# Fitting a minibinder to a bacterial GNAT protein

How do you grip a surface that offers a strand edge, greasy side chains and scattered charges all at once? Backbone groups need hydrogen-bond partners, nonpolar groups need cover, and burying a charge costs it its water. That is the problem posed by our target, a bacterial acetyltransferase (GNAT) domain-containing protein.

Target sequence: MLFRRNRVEYSDGVIDLIPIHIGVLNRELALGHEQIWKITIHDQKQEIGQISYRDGEGRNVYYFGHIGYHIDPLYRGKHYAYRACRLLAREIRLSGKSSVVITCDPDNEASRKTCIKLGCFFERIADVPEDIYSRFEISHTKCRYIWHVESTDER

Starting binder, 72 residues: MRESLRYIYERARYAIEKEVGIPFEEIDVWIDGDVLEVEIGDRAYLVDLDSAELLLDVTVAELRELKREAAR

Here is the predicted structure of the unmutated complex.
Amino acid sequence: MLFRRNRVEYSDGVIDLIPIHIGVLNRELALGHEQIWKITIHDQKQEIGQISYRDGEGRNVYYFGHIGYHIDPLYRGKHYAYRACRLLAREIRLSGKSSVVITCDPDNEASRKTCIKLGCFFERIADVPEDIYSRFEISHTKCRYIWHVESTDER
Amino acid sequence: MRESLRYIYERARYAIEKEVGIPFEEIDVWIDGDVLEVEIGDRAYLVDLDSAELLLDVTVAELRELKREAAR
């Protein structure tokens, strides 16, 4: 008999991260292994978004980033993306990285605010090559933020 | 101790290698509660996370049909 219950991997008491995938979703993208968690409100099981971490260092990672996330519109503006990113700090360090790239569309105000709150270094706005945006779902330009993950700040 | 995605991935790999001997570098693992769903080519394997026992070995098409019928 199959069981269907959430297995919370990370939590800060406000949100839970529940693993839903690990592996290589798209070999052509070459983003490395991608881990995906759904984000739920801690006590309500309501899925409010997803966050992913890709450990690759290939060309496409430059534009897609190491971290991606989406928060459902009704739950935006409550710092849930920020909380989700912070919960991944240990996972990122365990994968052997001290810094990672977060990208977002230039007009994505919520994501840019999240990167600022994390203390990311704003690197640049980059044009995505045609051979990438013609083959994959991605904007023609991306903001690149560098997040320096540090273990001494566990909060 | 909470279970990490890496641990879940290794259990899926172990379960599949034990049963069918497939190179694990190319496996994707989807997680639904205590069940690991592994798709390799057109085959799907459902593995119990706690016991690492193979519960089901079907085609991806068959699995999708079973899920569609269960949702009815």

The structures and effects you will meet are all computed, with each outcome resting on how a predicted interface is rated rather than on a measurement.

At the outset, the binder's first strand pairs with target Ile20 and Ile22. Its first helix sets Leu5 against target Pro19, Ile22, Gln35 and Trp37. Every mutation is in the binder, and each step is made on, and compared with, the best design so far.

## Step 1: Asp50Gln

We begin in a loop, where Asp50 forms a salt bridge with target Arg7. With neutral glutamine, predicted binding is improved, and we keep it. Gln50 finds no lasting partner, but binder Arg6 now reaches target Leu94, and binder Asp28 hydrogen-bonds to target His21. The benefit may be indirect.

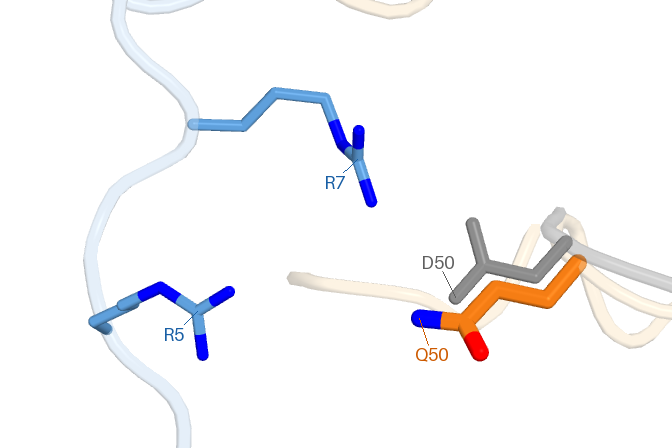
Asp50Gln beside target Arg5 and Arg7, with the old side chain gray, the new one orange and target residues blue. In every panel, a dashed line is a polar contact in that particular model; the discussion ignores those that don't recur across predictions.

## Step 2: Val29Thr

Val29, in the first strand, pairs its backbone with target Ile22 and rests against that residue. Threonine comes out far behind in the prediction. It adds hydrogen bonds, but the nonpolar contact goes, and binder Leu5 leaves target Gln35 and Trp37. A hydroxyl in place of a methyl probably suits this greasy neighborhood poorly.

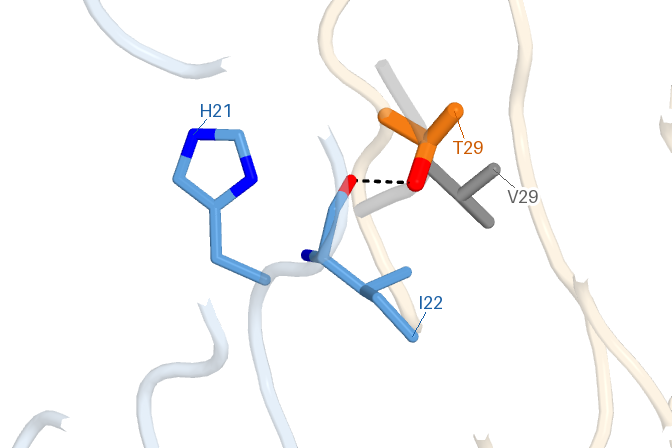
Val29Thr with target His21 and Ile22.

## Step 3: Ile8Leu/Glu26Leu/Ile31Met/Asp32Glu

Helix residue Ile8 only grazes the target, while loop residue Glu26 meets target Val24 and Arg27. In the strand, Ile31 lies against target Ile20 and His21, and Asp32 bridges to target Arg4. This combination underperforms badly in silico. No reliable binding arrangement emerges, and we cannot single out a cause.

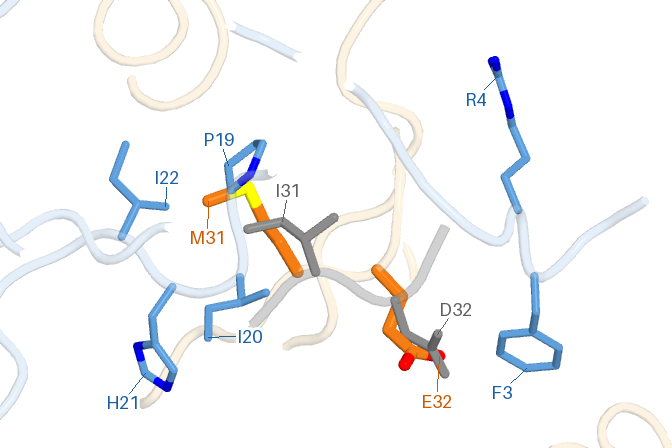
Ile31Met and Asp32Glu with target Phe3, Arg4 and Pro19 through Ile22.

## Step 4: Ile27Gln

Ile27 sits just before the strand, brushing target Ile22, Gly23 and Val24. Predicted affinity is far lower with glutamine, and the binder's placement becomes uncertain. Such faint contacts don't explain that; perhaps isoleucine supports the binder's own fold.

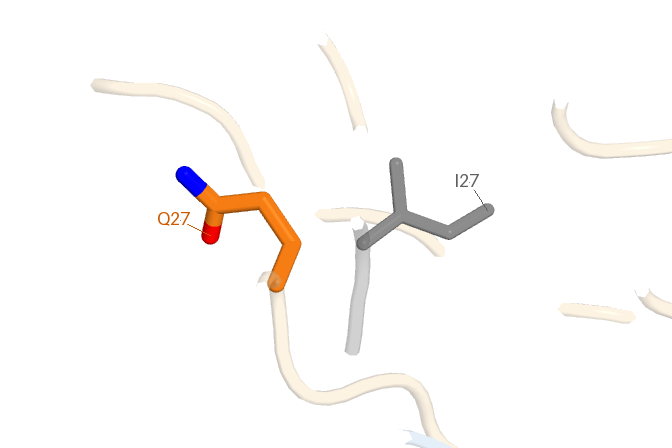
Ile27Gln, with no target residue near enough to draw.

## Step 5: Ile27His/Ile31Leu/Asp32Val/Leu49Met

Here we revisit Ile27, near target Val24, Ile31, against target Ile20 and His21, and Asp32, paired with target Arg4. Loop residue Leu49 touches target Arg7. Predicted binding is sharply reduced, and no trustworthy complex forms. Losing Ile27 may contribute, but the mutations cannot be separated.

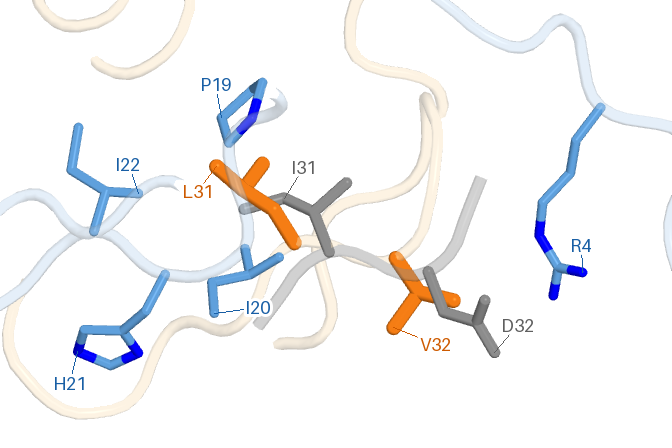
Ile31Leu and Asp32Val with target Arg4 and Pro19 through Ile22.

## Step 6: Ile31Leu

Now take Ile31 alone, with its backbone bonded to target Ile20 and its side chain by target His21. Its isomer leucine falls far behind in the prediction. The backbone pairing survives, but the side chain trades target His21 for Pro19. Shape apparently matters here, beyond being hydrophobic.

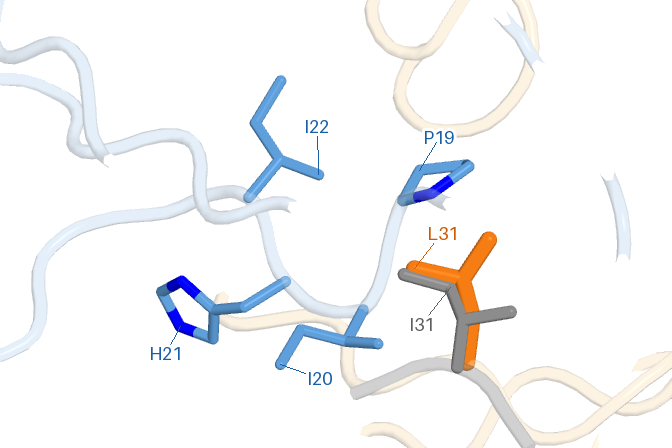
Ile31Leu with target Pro19, Ile20, His21 and Ile22.

## Step 7: Glu26Phe

Glu26 leans on target Val24 and forms a salt bridge with target Arg27. Phenylalanine gives lower predicted affinity. The ring hardly engages either residue, and binder Arg6 loses target Glu91 and Leu94. A bulky nonpolar group may sit awkwardly in this loop.

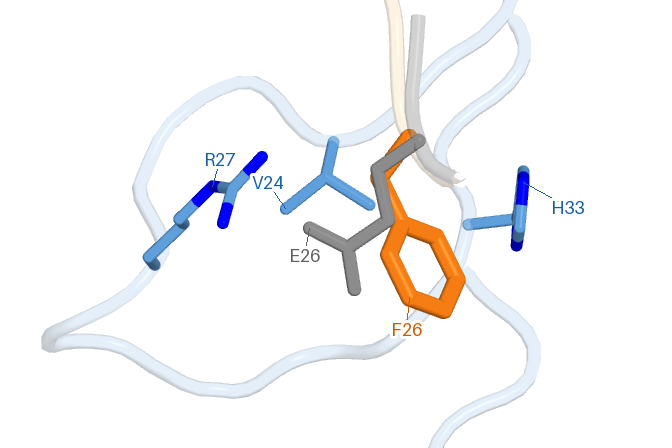
Glu26Phe with target Val24, Arg27 and His33.

## Step 8: Arg6Tyr

In the first helix, Arg6 bridges to target Glu91 and touches target Leu94. Tyrosine strongly outperforms it in silico and is carried forward. Tyr6 lies against target Ile22 and Ser95 and hydrogen-bonds to target Asp55, while the backbone of binder Leu5 picks up target Glu91. A ring with a polar tip plausibly satisfies both kinds of chemistry in this patch.

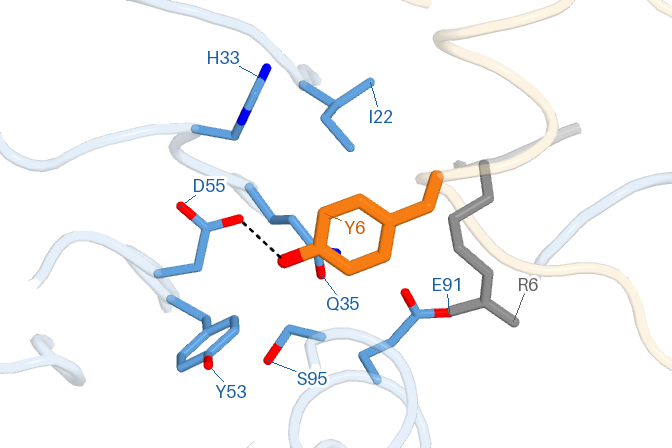
Arg6Tyr among target Ile22, His33, Gln35, Tyr53, Asp55, Glu91 and Ser95.

## Step 9: Asp28Glu

Strand residue Asp28 hydrogen-bonds to target His21 and to the backbone of target Val24 and Leu25. With the longer glutamate, predicted binding is essentially unchanged, and we retain aspartate. Glu28 only skims this stretch, so those bonds seem dispensable.

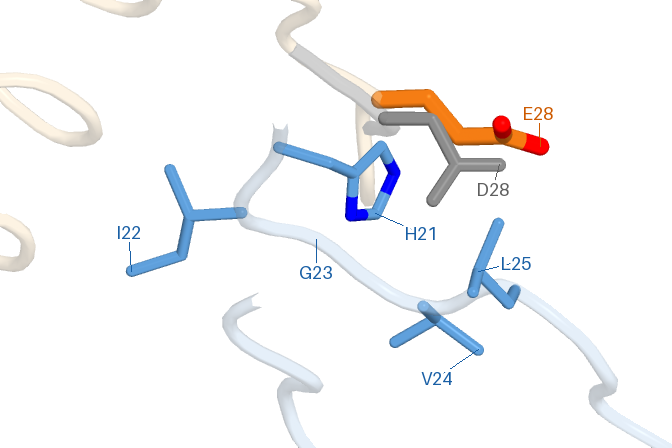
Asp28Glu along target His21 through Leu25.

## Step 10: Leu5Met/Glu26Asp/Asp28Asn/Val35Thr

Leu5 nestles among target Val8, Pro19, Ile22, Gln35 and Trp37. Glu26 pairs with target Arg27, Asp28 bonds to target His21, and Val35, in the second strand, has no regular partner. This set comes out ahead in the prediction and becomes the best design so far.

Met5 extends its side-chain contacts to target His21 and Glu91. Asp26 keeps the salt bridge, Asn28 keeps the histidine bond, and Thr35 stays unengaged. Binder Met1 also settles onto target Arg7 and Val8. Flexible methionine may fill its pocket better, but the credit belongs to the whole set.

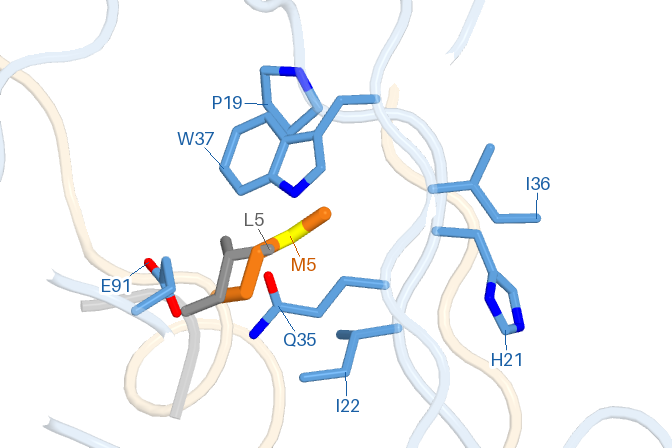
Leu5Met among target Pro19, His21, Ile22, Gln35, Ile36, Trp37 and Glu91.

## Step 11: Asp26Ser

Asp26 contacts target Val24 and pairs with target Arg27. Serine leaves predicted affinity about level, so aspartate stays. Ser26 keeps the valine contact without the salt bridge, suggesting that phenylalanine's trouble was more its bulk or greasiness than the missing charge.

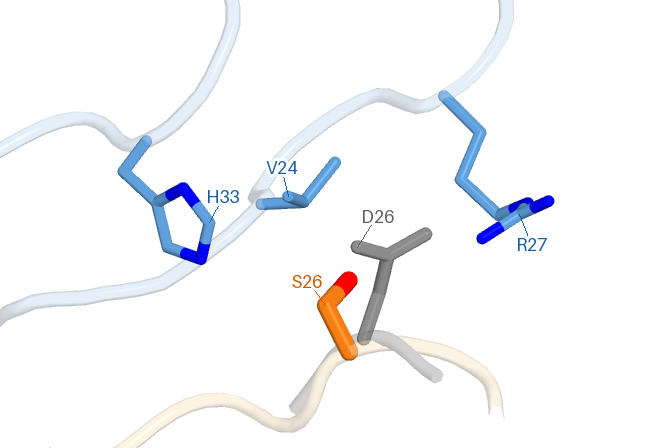
Asp26Ser with target Val24, Arg27 and His33.

## Step 12: Ser4Gln

Just before the helix, Ser4 pairs its backbone with target Asn6 and hydrogen-bonds to target Glu91. Predicted binding is greatly reduced with glutamine. The binder shifts on the target, and Gln4 holds nothing consistently. This junction probably needs serine's short reach.

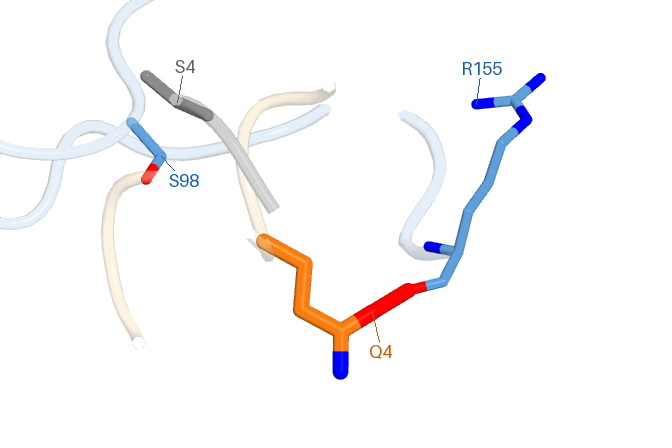
Ser4Gln, with the old binder overlaid on the new pose, near target Ser98 and Arg155.

## Step 13: Ile31Thr

We return to Ile31, now lying against target Pro19, Ile20 and His21. Threonine, which shares its beta branch, underperforms by a wide margin in silico. Like leucine, it keeps the backbone pairing but loses target His21. The position seems to need isoleucine's shape and nonpolar bulk together.

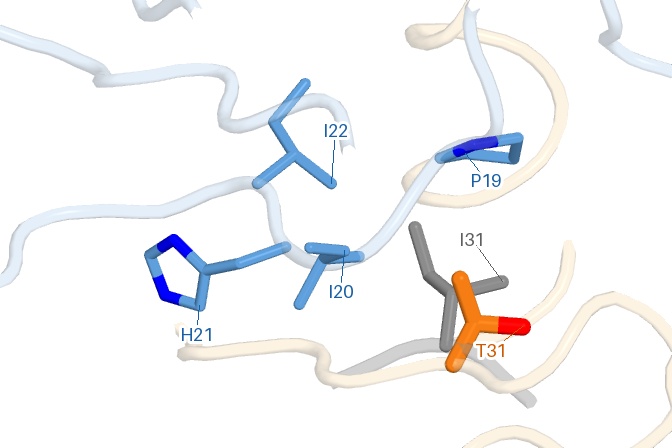
Ile31Thr with target Pro19, Ile20, His21 and Ile22.

## Step 14: Met5Phe/Tyr6Arg/Tyr7Arg/Asn28Asp

Met5 occupies the pocket by target Trp37, Tyr6 bonds to target Asp55, helix residue Tyr7 covers target Phe3 through Arg5, and Asn28 bonds to target His21. Predicted affinity is much lower for this combination. Phe5 stays in the pocket but loses target Glu91, both arginines largely disengage, and Asp28 keeps its histidine bond. Given step 8, removing Tyr6 is a likely contributor, though it is not isolated here.

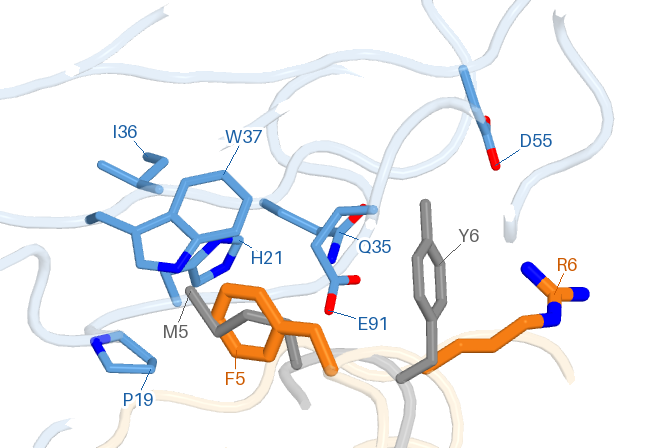
Met5Phe and Tyr6Arg with target Pro19, His21, Gln35, Ile36, Trp37, Asp55 and Glu91.

## Step 15: Tyr7Gln

What about Tyr7 alone, resting on target Phe3, Arg4 and Arg5? Glutamine roughly ties in the prediction and is not adopted. It forms no persistent contact, and binder Met1 lets go too, so their hold on the target's N-terminal loop appears to add little.

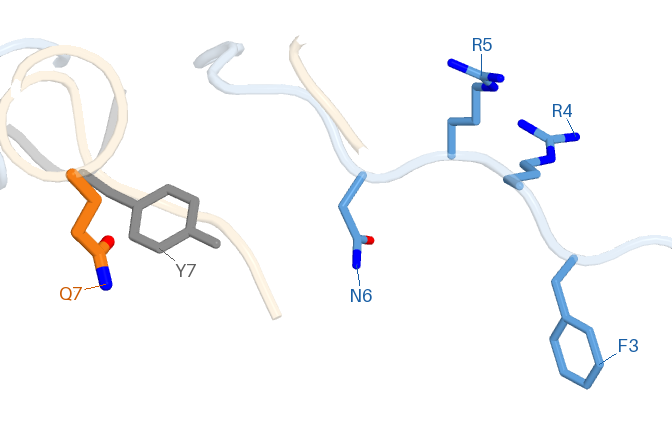
Tyr7Gln with target Phe3, Arg4, Arg5 and Asn6.

## Step 16: Arg2Lys

Near the binder's N-terminus, Arg2 pairs its backbone with target Val8 and touches target Tyr10 and Pro19. Predicted binding hardly moves with lysine, and arginine remains. Lys2 preserves the backbone pairing and the tyrosine contact, which either long, basic side chain can presumably supply.

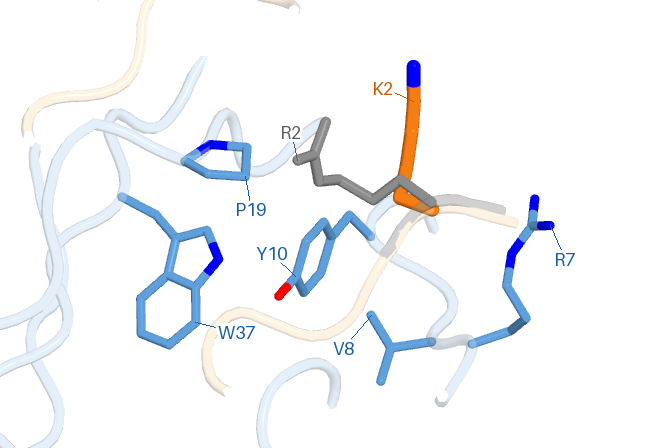
Arg2Lys with target Arg7, Val8, Tyr10, Pro19 and Trp37.

## Step 17: Tyr14Leu

Farther along the helix, Tyr14 touches target Phe3. Leucine performs about equally in silico, so we keep tyrosine. The phenylalanine contact disappears, suggesting that it is peripheral.

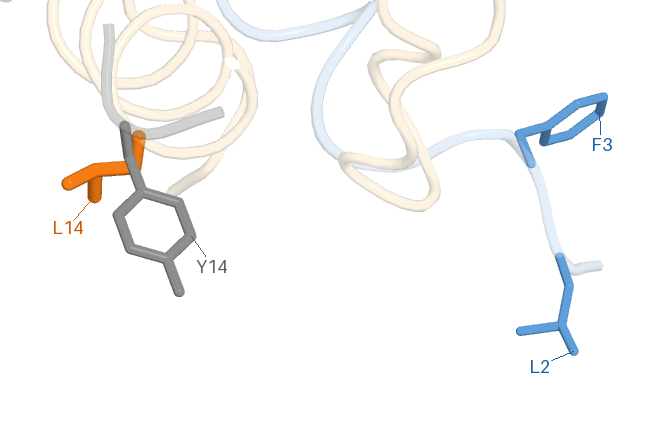
Tyr14Leu with target Leu2 and Phe3.

## What this target wants

The best design overall comes from step 10 and carries Leu5Met/Arg6Tyr/Glu26Asp/Asp28Asn/Val35Thr/Asp50Gln. It comes out far ahead of the start in the prediction, with a confidently modelled interface.

Final sequence: MRESMYYIYERARYAIEKEVGIPFEDINVWIDGDTLEVEIGDRAYLVDLQSAELLLDVTVAELRELKREAAR

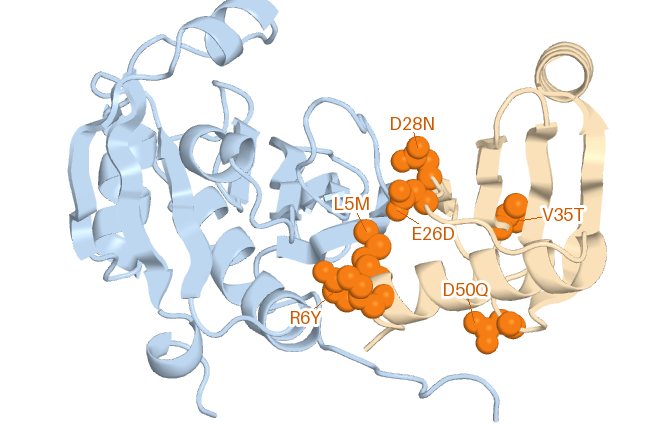
The final complex, with the target pale blue, the binder pale orange and side chains that differ from the start as orange spheres.

The predictions favor a binder strand paired with target Ile20 and Ile22, with nonpolar Val29 and, specifically, isoleucine at 31. Just ahead of that strand, they favor keeping Ile27.

At the start of the helix, they favor a small hydrogen-bonding Ser4 near target Glu91, and Tyr6 spanning target Ile22 and Asp55. Binder position 5 fills the pocket by target Pro19 and Trp37 with a nonpolar side chain; methionine serves, though it is never tested alone.

Binder positions 2, 7, 14 and 28 tolerate the single substitutions tried, and salt bridges from 26 and 50 look optional. What the predictions discourage is a polar side chain at 27, 29 or 31, leucine at 31, a longer side chain at 4, and a bulky ring at 26.